# An antibody Fv against a Leuconostoc immunity protein

The target, an immunity protein from Leuconostoc: MRSAIKWYTGGQERGKAALELLTQLRQQVDGAEYVALQEILASYFKEIKTETGSIPLILSRMNLDISRVMINNHIVLPSDAQKTLKKLTELSQIRYGY

The starting Fv, numbered sequentially along its heavy (H:) and light (L:) chains: VH: QVQLQESGPGLVKPSETLSLTCTVSGGSSDWDYKIWGWIRQPPGKGLEWIGSILVILGPLYNPSLKSRVTISVDTSKNQFSLKMNSMTAADTAVYYCARLDPYADDDSNRVTGYYIAYWGQGTLVTVSS VL: QSALTQPPSVSGAPGQRVAISCTGSSANIGAGDVVHWYQQLPRTAPKLLIYGNSNRPSGVPDRFSGSQSGTSASLVITGLQPEDEADYFCQSYDYSTASGVFGTGTKVTVL

Folding the sequences together gives this model.
Amino acid sequence: MRSAIKWYTGGQERGKAALELLTQLRQQVDGAEYVALQEILASYFKEIKTETGSIPLILSRMNLDISRVMINNHIVLPSDAQKTLKKLTELSQIRYGY
Amino acid sequence: QVQLQESGPGLVKPSETLSLTCTVSGGSSDWDYKIWGWIRQPPGKGLEWIGSILVILGPLYNPSLKSRVTISVDTSKNQFSLKMNSMTAADTAVYYCARLDPYADDDSNRVTGYYIAYWGQGTLVTVSS
Amino acid sequence: QSALTQPPSVSGAPGQRVAISCTGSSANIGAGDVVHWYQQLPRTAPKLLIYGNSNRPSGVPDRFSGSQSGTSASLVITGLQPEDEADYFCQSYDYSTASGVFGTGTKVTVL
């Protein structure tokens, strides 16, 4: 029946969780100093929502891109945004079943 | 310049937890924007990435080790740490702490991984009964 | 399985050219990630030799050069010197596992 559903929906559930966290994070970092971060968050939201590729590969690339933007711009996050970002990053470390 | 030094026990009994600390000196106070990592090398063998941490994003671990590894940062002591549970003889290795840096390419929008800019001296951890 | 493939050893006489290959996959080098190289002299920690495919940090002689194409990278040593005898490791990022990945290592012997 649905014995394999958890494996295949695990990627879909991770994608859905990522979209929710991205929406939350974008609301939490609303200011001129966050423009570069907002742009990459919006781009990855679109990429995940349209399912243009493998969710694990997209999330891995997103983590690196967020890291680069945060480091290069010395972005300081509000504490709620910090927590949201950590949850988002941790999604890339959840193992998928094939 | 930036210097990293591992400290911790050189001998661990099987099934016990390894705890290592890396003390960083000569660096800036910009800890939240540095990437700190752990790598190991079994004697006479190659390098294996254990994991890394960027404080603002959290840790990333080698999937084969993730279930037993924790990396943490204590900025007040200029230290970051590795804990690895359930040690076995296969975990005998030289353990290196490291600072990782992003690669920036001015003419490319490619997203790239990190490289190891600075290596610690290494500490041998032997797992033996 | 998640290692980049390198030849176990290469050798050359002083003054010769040697090349070390580093072969990955579409999930790392082939996904557009760059390759970094480390030199490990006997009984020492590795040190950065080449980063971002072809950049040399200060203090690395220009006889060391790197390149990348497709799913592979290459480190070339020209004018081989006795002090170049060491282990060499490539490294990239594997996007499918969200982790760093090292090459299997190459021992360079100077004859």

All structures and binding effects described here are predicted by computation, and none has been measured.

## CDR-H3 and the central target helix

Q: What does H:P102L do to the starting design?

A: Predicted binding is much stronger. Proline only grazes the target's I71, whereas leucine rests against S67 and R68 (target residues carry no prefix). The longer nonpolar side chain probably covers more of this helix, including the hydrocarbon stem of R68. This design becomes the baseline, the best so far, on which the next round builds.

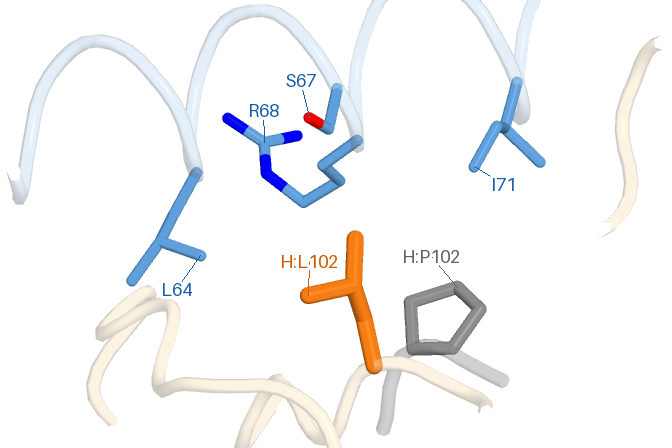
H:P102L near L64, S67, R68 and I71, with the old side chain gray, the new one orange and target residues blue. Dashes in these pictures mark polar contacts in a single prediction; only those that persist from model to model count as bonds in the text.

Q: What happens with H:L102G + L:A98E?

A: The pair is predicted to impair binding severely, and no reliable complex emerges. Glycine removes the side chain that meets S67 and R68, while glutamate puts a charge where a small CDR-L3 alanine touches S92. Either could be responsible.

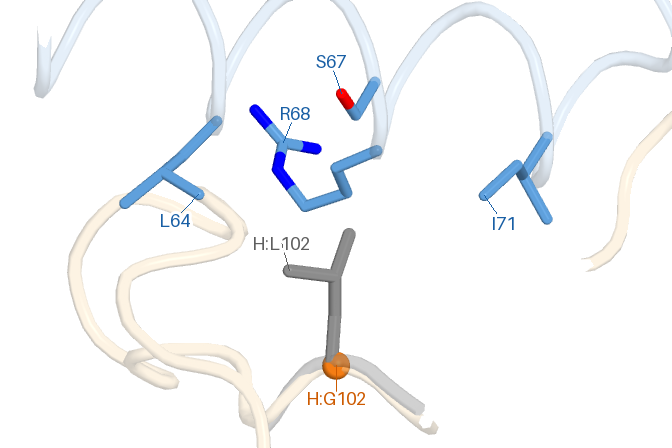
H:L102G laid onto the baseline pose, near L64, S67, R68 and I71.

## CDR-H2 and the target's C-terminal region

Q: How does H:L60R + H:G113R fare?

A: Predicted binding is much weaker, and the Fv adopts a different pose. H:L60 in CDR-H2 lies against Q93, but its replacement meets Y96 and Y98. Position H:113 in CDR-H3 goes from brushing L64 to brushing R95. The original arrangement may not accommodate these long, charged side chains, though their effects cannot be separated.

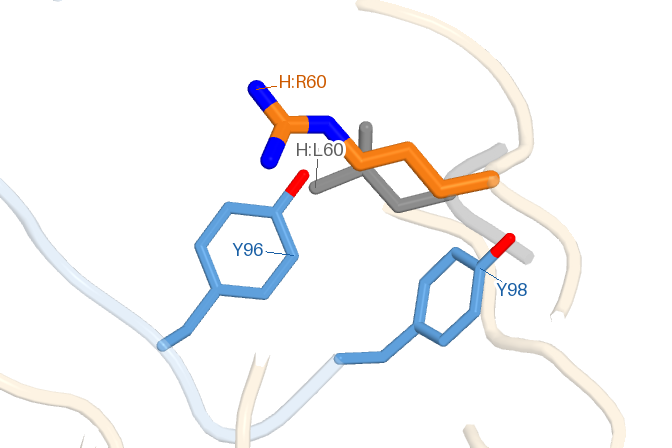
H:L60R near Y96 and Y98, with the old binder laid onto the new pose.

Q: And H:L60I + H:L102K?

A: Predicted binding is sharply reduced, with no dependable pose. Isoleucine changes the shape of the side chain facing Q93, and lysine brings a positive charge close to R68. Repulsion there is plausible, but this round does not isolate it.

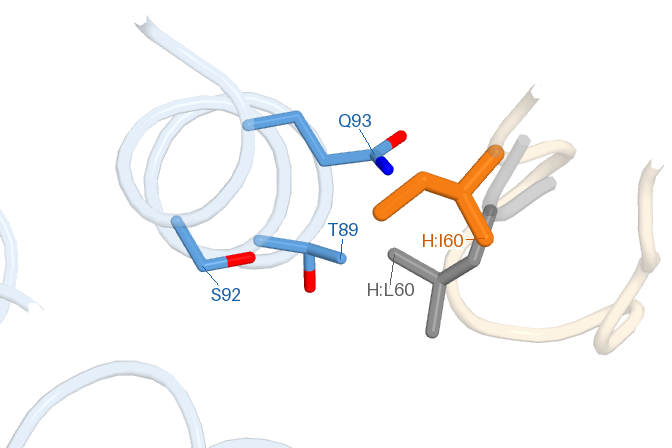
H:L60I laid onto the baseline pose, near T89, S92 and Q93.

## CDR-L3 and the heavy chain's hydrophobic patch

Q: What is the effect of L:Y95L in CDR-L3?

A: Predicted binding is essentially unchanged, so the baseline stays. Tyrosine touches L57, S60, R61 and L64. Leucine keeps only S60 and R61, along with the hydrogen bond from its backbone to S60. Elsewhere, H:L57 gains contact with M70, and H:Y114 loses its hydrogen bond to S67. The aromatic ring appears dispensable here.

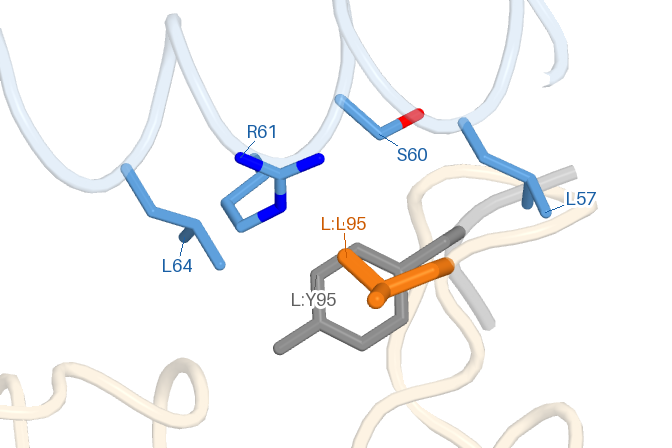
L:Y95L near L57, S60, R61 and L64.

Q: What about H:L54S in CDR-H2?

A: This substitution alone makes predicted binding far weaker and leaves the pose uncertain. H:L54 sits against S67 and I71, beside the surface covered by H:L102. Serine is short and polar, so it probably leaves a gap in a patch that needs hydrophobic bulk.

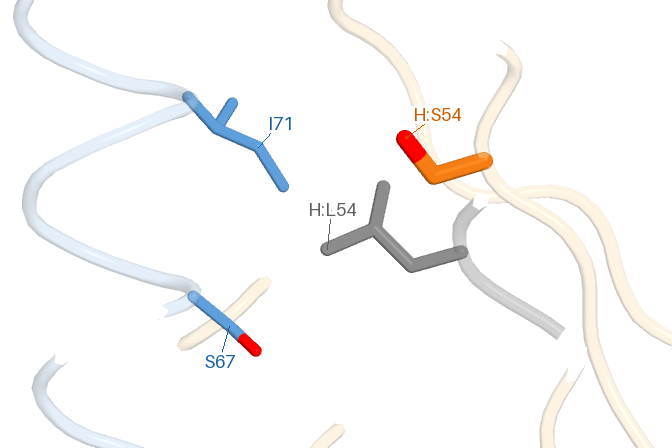
H:L54S near S67 and I71.

Q: Where does H:I35L + L:S96T lead?

A: Predicted binding stays about level, and neither substitution is kept. Leucine in CDR-H1 meets I71 just as isoleucine does. Threonine in CDR-L3 skims L57, like serine, and also skims S92. H:L57 picks up T89, while H:Y33 loses a hydrogen bond to the backbone of H74. Both conservative changes seem to be tolerated.

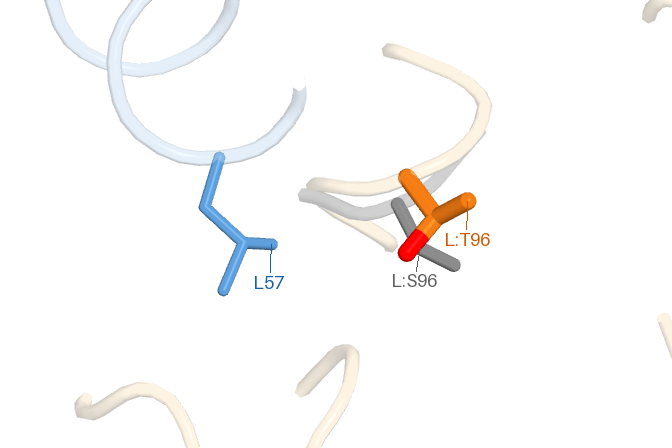
L:S96T beside the target's L57.

Q: What follows from H:L102P + L:Y95F?

A: Predicted binding drops steeply, and the complex cannot be placed with confidence. Restoring proline gives up the leucine against S67 and R68, which the first round suggests is costly in itself. Phenylalanine removes the hydroxyl from the tyrosine beside L57, S60, R61 and L64, but its share of the loss is unknown.

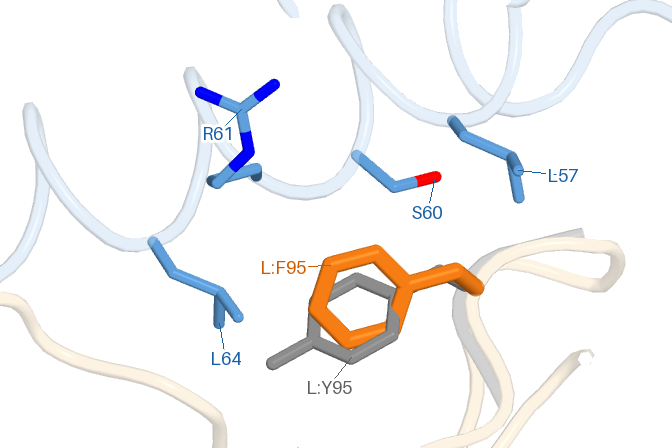
L:Y95F laid onto the baseline pose, near L57, S60, R61 and L64.

## CDR-H3 around L64, D65 and R68

Q: Does H:T112R make a difference?

A: Predicted binding is about the same, and the baseline stands. Threonine hardly reaches L64, and arginine finds no consistent partner on the target, which may explain why its charge is tolerated. H:L60 gains contact with T89, while H:Y114 loses both its contact with L64 and its hydrogen bond to S67.

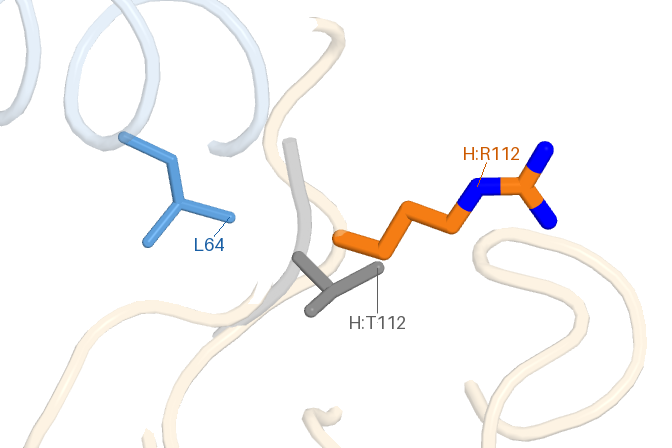
H:T112R beside L64.

Q: What does H:Y114V do?

A: It is predicted to improve binding, and it joins H:L102 in the baseline. Valine keeps the contact with L64 but gives up tyrosine's hydrogen bond to S67, a bond already lost in other rounds without a net penalty.

The gains appear elsewhere: H:A104 settles against R68, H:N109 hydrogen-bonds to R68, and the backbone of H:L57 bonds to T89. A smaller side chain may let the loops sit more closely on the target.

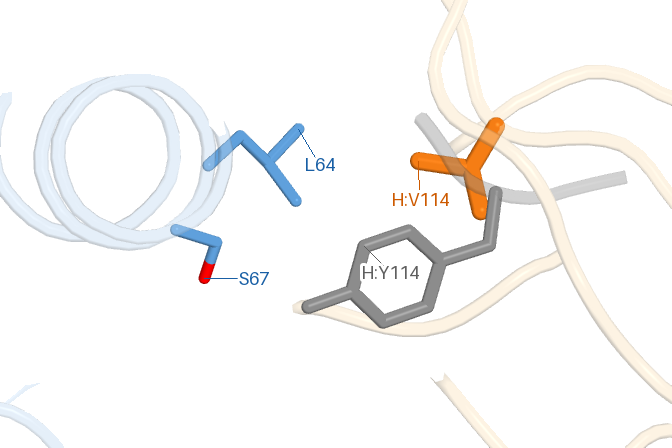
H:Y114V near L64 and S67.

Q: How does the design respond to H:R110Y?

A: Predicted binding is greatly reduced, and no trustworthy pose remains. In the baseline, H:R110 lies against I40, Y44 and D65, hydrogen-bonds to S43 and Y44, and forms salt bridges with E47 and D65. Tyrosine offers bulk and a hydroxyl but no positive charge, so it probably cannot satisfy this acidic site between helices.

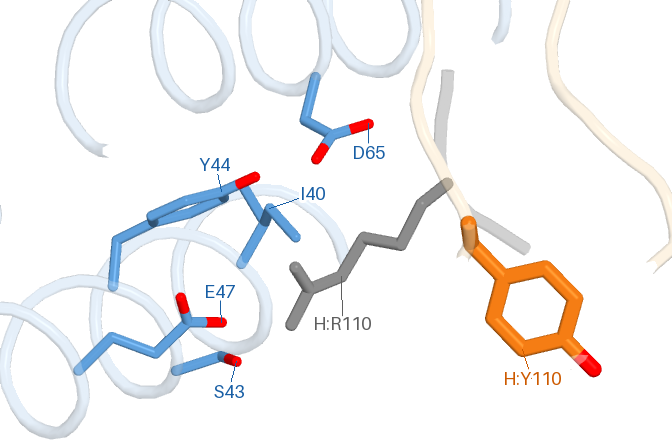
H:R110Y laid onto the baseline pose, near I40, S43, Y44, E47 and D65.

Q: What about the combination H:R110Y + H:V111T?

A: Predicted binding is weaker than the baseline's, though the loss is smaller than with H:R110Y alone. Tyrosine rests on R61 and makes none of arginine's contacts, while H:N109 loses its bond to R68 and H:P63 leaves R95.

H:V111 touches L64, D65 and R68, with a backbone hydrogen bond to D65. Threonine keeps all of this except R68 and adds side-chain hydrogen bonds to D65 and the backbone of L64. These may account for the partial recovery, but they do not show whether threonine would help alongside arginine.

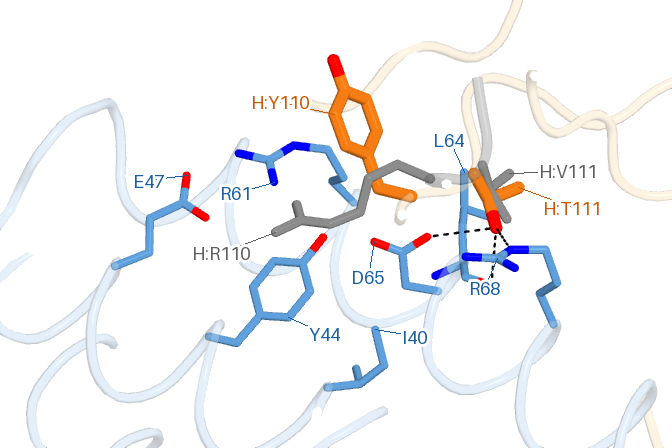
H:R110Y + H:V111T near I40, Y44, E47, R61, L64, D65 and R68.

## The CDR-L3 edge and the heavy-chain loops

Q: What comes of L:S96I?

A: Predicted binding shows no real change, so serine stays. Isoleucine turns a glancing contact with the target's L57 into a proper hydrophobic one. That contact evidently adds little, perhaps because it lies at the rim of the interface.

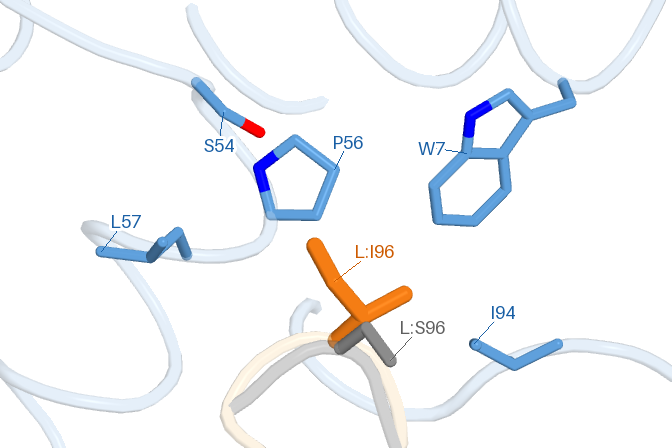
L:S96I near W7, S54, P56, L57 and I94.

Q: How does H:L102D fare?

A: Aspartate is predicted to impair binding heavily, leaving no well-defined pose. An acid next to R68 might seem a natural match, but it is shorter than leucine and costly to strip of water. With proline also weaker, and the pairs containing glycine or lysine much weaker, the likely need at S67 and R68 is a sizeable nonpolar side chain.

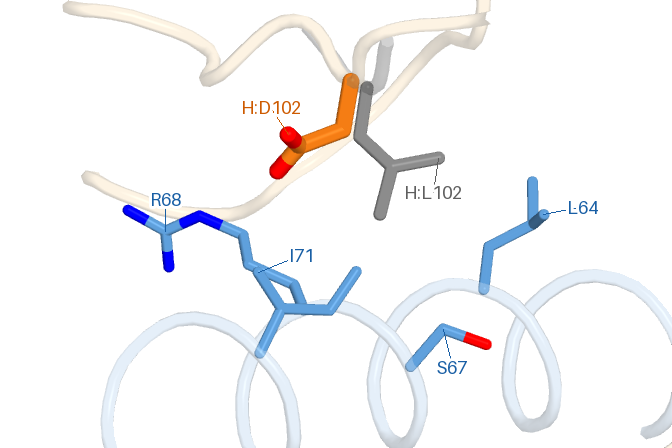
H:L102D laid onto the baseline pose, near L64, S67, R68 and I71.

Q: What is the effect of H:L57M + L:V34T?

A: Predicted binding is improved, and both substitutions enter the baseline. Methionine in CDR-H2 keeps leucine's contacts with I66, S67 and L85 and the backbone hydrogen bond to T89, and it also reaches N63. Its longer, flexible chain may suit the groove between these helices.

Neither valine nor threonine at L:34 in CDR-L1 has a persistent target contact. Elsewhere, H:P63 leaves R95 and L:Y95 leaves L64. Methionine offers the more visible explanation, but neither substitution is tested alone.

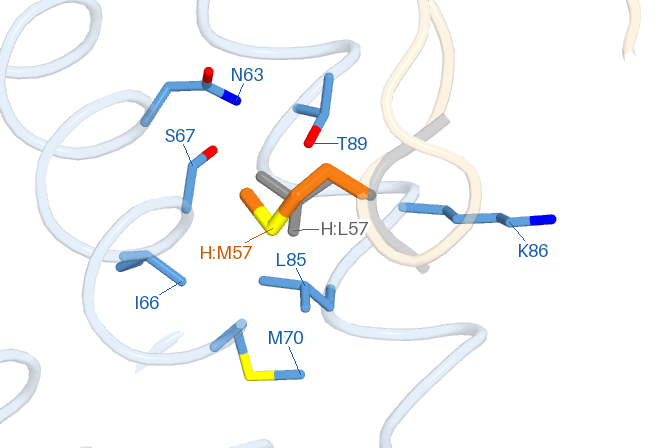
H:L57M near N63, I66, S67, M70, L85, K86 and T89.

Q: And L:S96D?

A: Predicted binding is effectively unchanged, and the substitution is not retained. Aspartate, like serine, only brushes L57. Elsewhere, H:D30 loses its close packing against H74. Position L:96 appears to accept polar, hydrophobic and acidic residues alike.

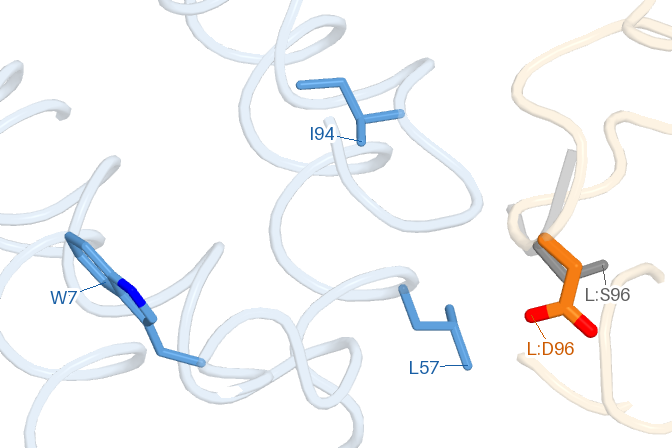
L:S96D near W7, L57 and I94.

## The whole interface

The best design carries H:P102L + H:Y114V + H:L57M + L:V34T. Its predicted binding is much stronger than the starting design's, and its interface is modelled with confidence.

Its sequence is: VH: QVQLQESGPGLVKPSETLSLTCTVSGGSSDWDYKIWGWIRQPPGKGLEWIGSILVIMGPLYNPSLKSRVTISVDTSKNQFSLKMNSMTAADTAVYYCARLDLYADDDSNRVTGVYIAYWGQGTLVTVSS VL: QSALTQPPSVSGAPGQRVAISCTGSSANIGAGDTVHWYQQLPRTAPKLLIYGNSNRPSGVPDRFSGSQSGTSASLVITGLQPEDEADYFCQSYDYSTASGVFGTGTKVTVL

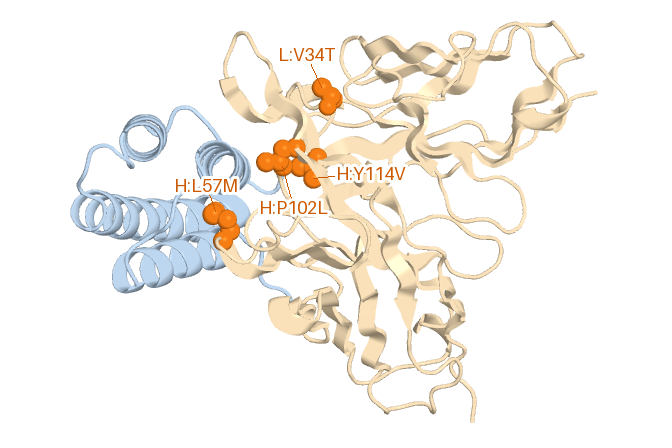
The final complex, with the target pale blue, the binder pale orange and side chains that differ from the start shown as orange spheres.

The predictions favor hydrophobic coverage of the target helix from N63 to I71. Leucines at H:102 and H:54 matter most clearly, covering S67, R68 and I71. H:I35 and H:I56 extend the patch over I71 and M70, and H:M57 reaches across to L85. At H:114, facing L64, compact valine is preferred to tyrosine.

The predictions also favor arginine at H:110, which in the best design pairs with D65 and hydrogen-bonds to S43 and Y44. Further modelled hydrogen bonds join H:N109 to R68, H:D30 and H:Y33 to the loop at H74 and I75, the CDR-H2 backbone to T89 and Q93, and the L:Y95 backbone to S60, although their individual value is untested.

Positions L:96 and H:112 look permissive, with no predicted gain from the substitutions tried. The changes to avoid are serine at H:54, proline or aspartate at H:102, and tyrosine in place of H:R110. Glycine or lysine at H:102, replacements for H:L60, and new charges at H:113 or L:98 also call for caution, though they appear only in pairs. Above all, this target is predicted to want nonpolar bulk over S67, R68 and I71, and a positive charge at D65.